# Fitting an antibody Fv to a charged, helical site

How does a binder grip a surface where charged side chains crowd around small nonpolar patches? Charges need partners or access to water, while the patches need a close fit. That is the problem posed by this site on a CBS domain-containing protein from the Terrabacteria group.

Target sequence: MSPRAAWRLESLGFTQVFDYTAGKADWFAFGLPAEGKLAELPRAGEAARRDVPTCRLTERVGDVRTRVEAAGWDTCLVVNEEGVVLGRLRAEALGADAAALVETIMEPGPTTIRPNTLLEAITTRMQARKVDSVVVSTSDGRLVGVLFRSDAARRLADVQGASEGGV

Starting Fv: VH: EVQLVQSGAEVKKPGESLKISCKGSGYTSTIGFIGWVRQMPGKGLEWMGIIFIVDSITRYSPSFQGQVTISADKSITTAYLQWSSLKASDTAMYYCARLRRSGGEVELHWGQGTLVTVSS VL: DIVMTQTPLSSPVTLGQPASISCRSSQSLDVPGVPPSLYWLQQRPGQPPRLLIYEASIRASGVPDRFSGSGAGTDFTLKISRVEAEDVGVYYCMQRDPATWTFGGGTKVEIK

HC and LC mark the binder's heavy and light chains, and numbering is sequential along each chain. All structures and binding effects described here are computed predictions, not laboratory measurements. Each variant is built on the running best and compared with it.

## CDR-H1 and CDR-H2

HC Val54 only grazes target Arg65. Is HC p.Val54Leu beneficial, detrimental or neutral?

Result: Predicted to be beneficial, and the edit is kept. Leucine packs against target Arg65, probably because its extra carbon reaches the arginine's hydrocarbon stem.

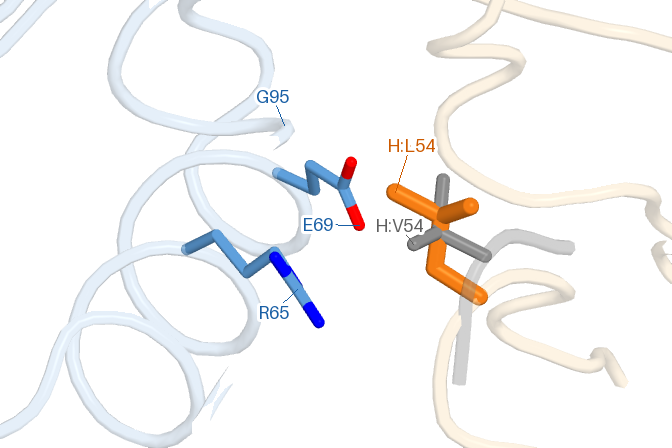
HC p.Val54Leu beside target Arg65, Glu69 and Gly95, with the old side chain gray, the new one orange and target residues blue. Here and below, any dashes link polar atoms that lie close in one sampled model; the text follows the consensus of the predictions, so the two can differ.

HC Gly32 lightly touches target Glu69. Briefly, what does HC p.Gly32Pro do to binding?

Result: It greatly impairs predicted binding, so glycine stays. The light contact persists and does not explain the loss. Proline's rigid backbone or missing amide hydrogen may be responsible.

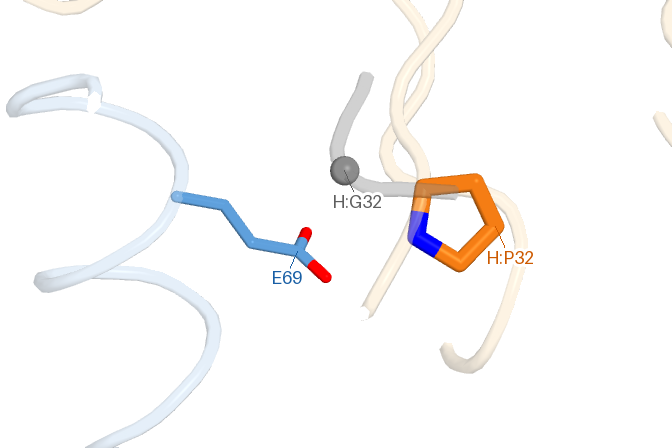
HC p.Gly32Pro beside target Glu69.

HC Phe52 rests against target Thr66, Glu69 and Ala70. Does HC p.Phe52Trp make the binder less effective?

Result: Yes, less effective in the prediction, and the edit is dropped. Tryptophan keeps target Glu69 and Ala70 but loses Thr66, while HC Ile31 gains contact with target Gly95. The larger ring may sit awkwardly on the helix.

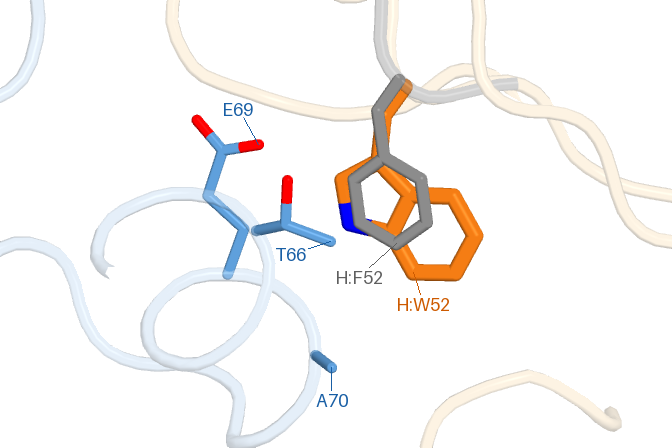
HC p.Phe52Trp beside target Thr66, Glu69 and Ala70.

## The CDR-H3 glycines

HC Gly104 brushes target Arg49, Phe148, Ser150 and Asp151. How would a variant differing only by HC p.Gly104Phe compare in affinity?

Result: Its predicted affinity is far lower than that of the running best. No reliable pose emerges, so the new contacts are unknown. There may be no room for a ring.

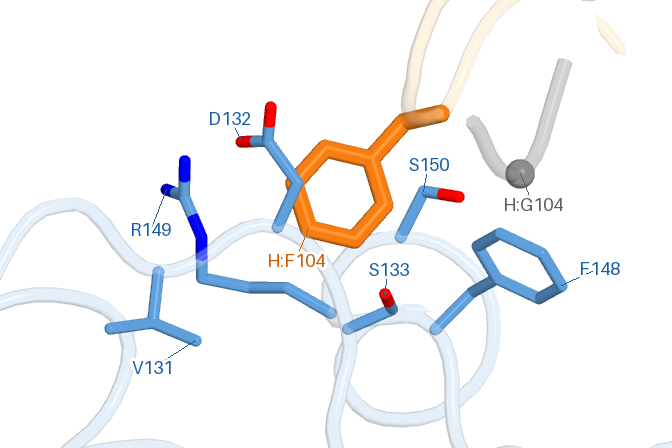
HC p.Gly104Phe near target Asp132, Phe148, Arg149 and Ser150.

HC p.Gly104Tyr puts a ring with a hydroxyl at that same lightly touching position. Good or bad for binding?

Result: Very bad in the prediction, again with an uncertain pose, and glycine stays. Both rings fare poorly, suggesting a need for glycine's small size or backbone freedom.

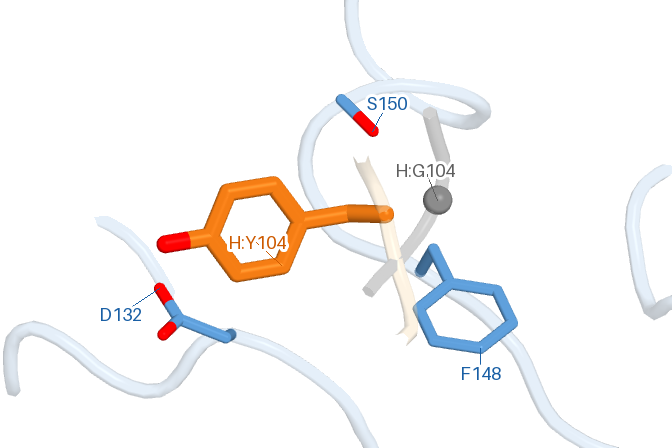
HC p.Gly104Tyr near target Asp132, Phe148 and Ser150.

HC Gly103 skims target Asp74 and Phe148. Could HC p.Gly103Thr boost binding?

Result: No, predicted binding stays about level, and the edit is not kept. Threonine meets target Asp132 and makes a backbone hydrogen bond to target Ser150, which HC Glu105 now also touches. The cost of stripping water from polar groups may offset these gains.

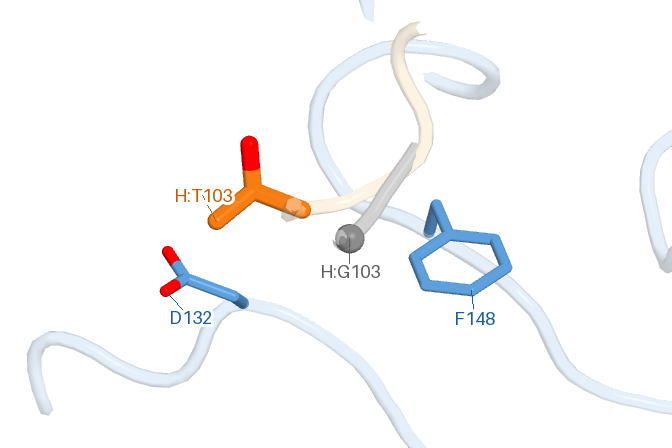
HC p.Gly103Thr beside target Asp132 and Phe148.

## Around target Ala70

HC Phe52 still lies across target Thr66, Glu69 and Ala70. Which label fits HC p.Phe52Leu: beneficial, detrimental or neutral?

Result: Beneficial, as modelled, and this variant becomes the running best. Leucine holds target Thr66 and Glu69, while HC Phe33 takes over target Ala70. HC Ser29 reaches target Ala91, and HC Thr30 hydrogen-bonds to target Glu69. A side chain smaller than phenylalanine or tryptophan seems to let the neighboring loop settle.

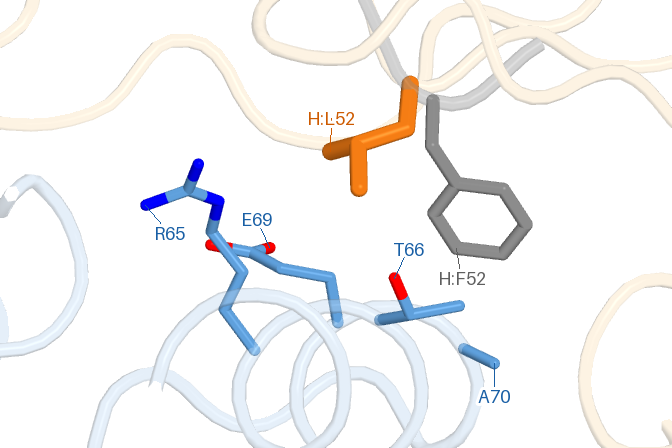
HC p.Phe52Leu beside target Arg65, Thr66, Glu69 and Ala70.

LC Asp97 makes only glancing contact with target Ala70. In short, how does LC p.Asp97Ser affect binding?

Result: Essentially no effect is predicted, and aspartate stays. Serine is equally peripheral, so the charge here probably matters little.

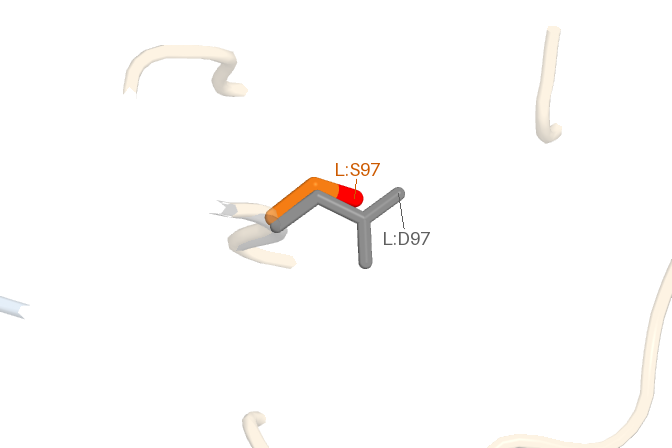
LC p.Asp97Ser, with no target residue close enough to draw.

LC Arg96 hydrogen-bonds to the backbone of target Glu69 and Ala70. Does LC p.Arg96His render the binder less effective?

Result: Yes, it is predicted to be far less effective, so arginine stays. Histidine scarcely reaches target Ala70, and the pose shifts. HC Ile31 gains packing, but HC Thr30 and HC Arg100 lose their bonds to target Glu69, and HC Ser29 leaves target Ala91. Histidine is probably too short to engage the carbonyls at the helix end.

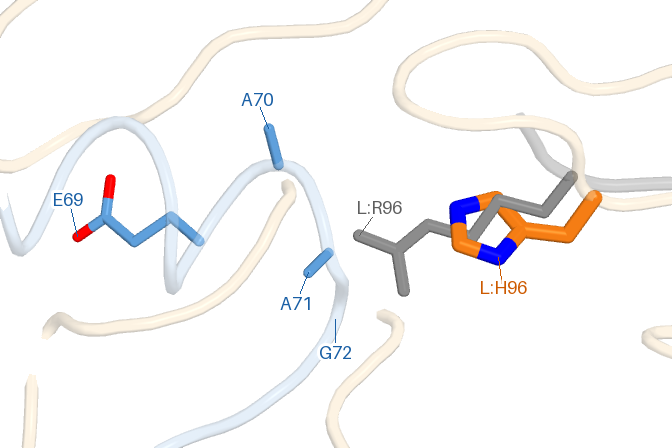
LC p.Arg96His beside target Glu69, Ala70, Ala71 and Gly72.

## Across the heavy and light loops

HC Gly103 remains in faint contact with target Asp74 and Phe148. Imagine a variant differing only by HC p.Gly103Tyr: how would its affinity compare?

Result: Lower affinity is expected, and glycine stays. A backbone hydrogen bond to target Asp74 appears, but HC Arg100 loses its packing there, and HC Ser29 and HC Thr30 lose their links to target Ala91 and Glu69. Since threonine is tolerated, the ring's bulk is the likely problem.

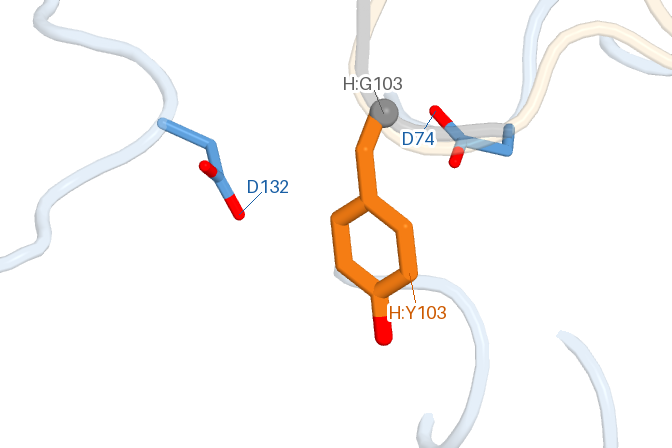
HC p.Gly103Tyr near target Asp74 and Asp132, with the old binder laid onto the new pose.

HC Leu54 leans on target Arg65. Is HC p.Leu54Trp good or bad for binding?

Result: Very bad, as computed, and leucine stays. Tryptophan keeps target Arg65 and adds Gly95, and HC Ile31 gains packing. However, target Glu69 loses its bonds to HC Thr30, HC Arg100 and LC Arg96. Leucine appears to reach farther than valine without the bulk that disturbs this network.

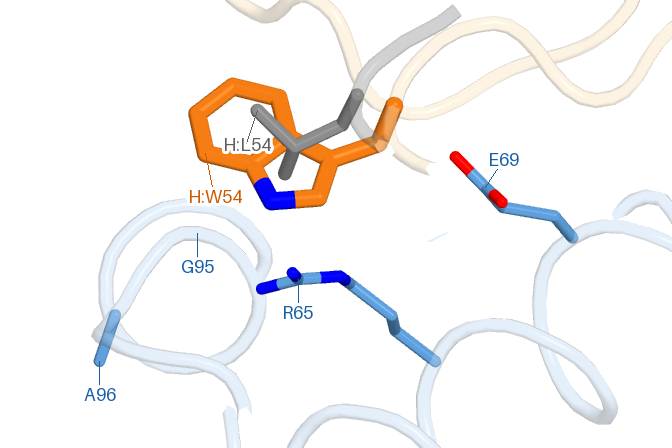
HC p.Leu54Trp beside target Arg65, Glu69, Gly95 and Ala96.

LC Gly33 grazes target Arg50, while HC Leu108 and LC Ser57 have no lasting target contact. Could HC p.Leu108Ala, LC p.Gly33Phe and LC p.Ser57Phe together boost binding?

Result: Yes, predicted binding improves, and all three join the running best. LC Phe33 packs against target Arg50, while the other two still lack steady contact. The pose shifts, and HC Arg100 and HC Arg101 lose packing with target Asp74 and Arg49, respectively. An aromatic ring suits arginine and may help, but no edit can be credited separately.

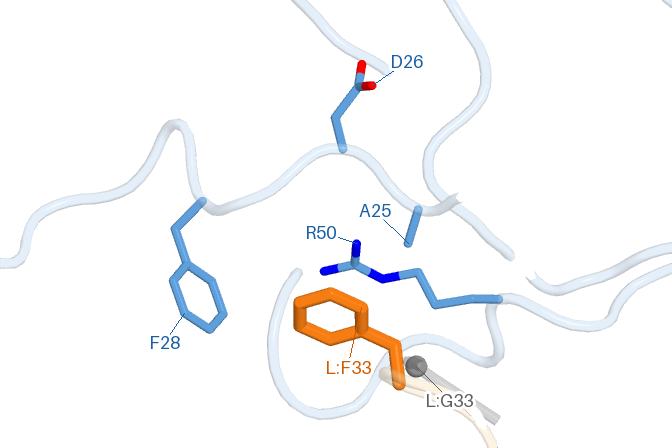
LC p.Gly33Phe near target Ala25, Asp26, Phe28 and Arg50, with the old binder laid onto the new pose.

HC Arg101 lies against target Trp73, bonds backbone to backbone with target Gly72, and sits near the like charge of target Arg49. Is HC p.Arg101Glu beneficial, detrimental or neutral?

Result: Predicted to be strongly detrimental, so arginine stays. Without a dependable pose, the cause is uncertain. Packing against target Trp73 may outweigh the repulsion, and glutamate might itself be repelled by target Asp74.

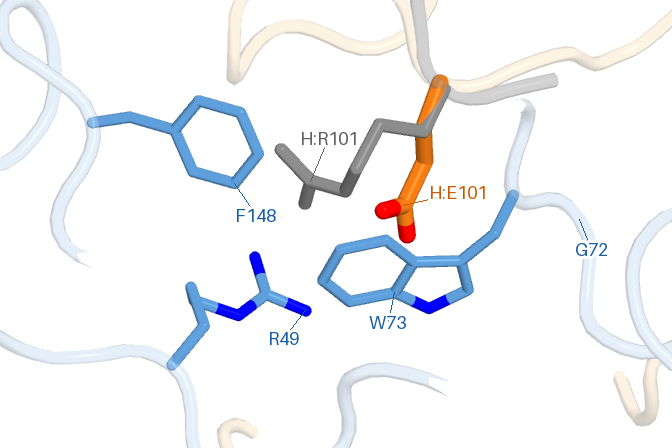
HC p.Arg101Glu near target Arg49, Gly72, Trp73 and Phe148, with the variant laid onto the earlier pose.

HC Phe33 covers target Glu69 and Ala70, while HC Arg59 and LC Thr100 make no consistent target contact. What do HC p.Phe33Val, HC p.Arg59Ile and LC p.Thr100Gly together do to binding?

Result: They impair predicted binding, and none is kept. Valine retains only target Glu69. The pose shifts, breaking the HC Arg100 salt bridge to that glutamate and bringing the like-charged HC Asp55 near it. LC Ala99 loses its backbone bond to target Ala70, though HC Arg101 regains packing with target Arg49. Losing the ring may contribute, but the edits are not tested apart.

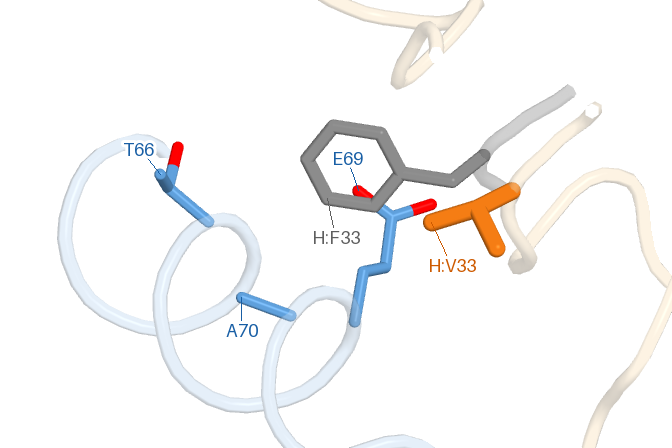
HC p.Phe33Val beside target Thr66, Glu69 and Ala70.

## The whole interface

The overall best carries HC p.Phe52Leu, HC p.Val54Leu, HC p.Leu108Ala, LC p.Gly33Phe and LC p.Ser57Phe. It is predicted to bind far better than the starting Fv, with a confidently modelled interface.

Final Fv: VH: EVQLVQSGAEVKKPGESLKISCKGSGYTSTIGFIGWVRQMPGKGLEWMGIILILDSITRYSPSFQGQVTISADKSITTAYLQWSSLKASDTAMYYCARLRRSGGEVEAHWGQGTLVTVSS VL: DIVMTQTPLSSPVTLGQPASISCRSSQSLDVPFVPPSLYWLQQRPGQPPRLLIYEAFIRASGVPDRFSGSGAGTDFTLKISRVEAEDVGVYYCMQRDPATWTFGGGTKVEIK

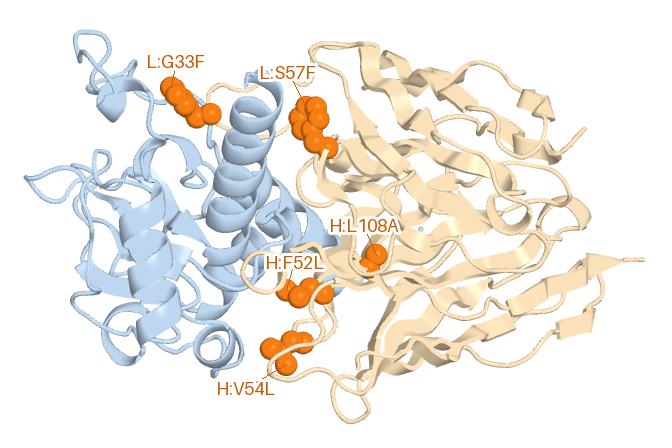
The final complex, with the target pale blue, the binder pale orange and side chains that differ from the start as orange spheres.

What does this target want from a binder? The predictions favor medium-sized nonpolar side chains along the target helix: HC Leu52 against target Thr66 and Glu69, and HC Leu54 against target Arg65. They also favor an intact polar network, with HC Thr30 and HC Arg100 engaging target Glu69 and LC Arg96 reaching the backbone of target Ala70.

In CDR-H3, they favor keeping HC Arg101 and HC Gly104. The best model also pairs HC Asp55, HC Glu105 and LC Glu55 with target Arg65, Arg154 and Arg49, respectively, though no edit tests those salt bridges. Support for HC Phe33 and LC Phe33 comes only from combined edits.

The predictions disfavor tryptophan at HC 52 or 54, aromatic rings at HC 103 or 104, proline at HC 32, glutamate at HC 101 and histidine at LC 96. Extra contacts appear to be a poor trade when they cost the bonds around target Glu69.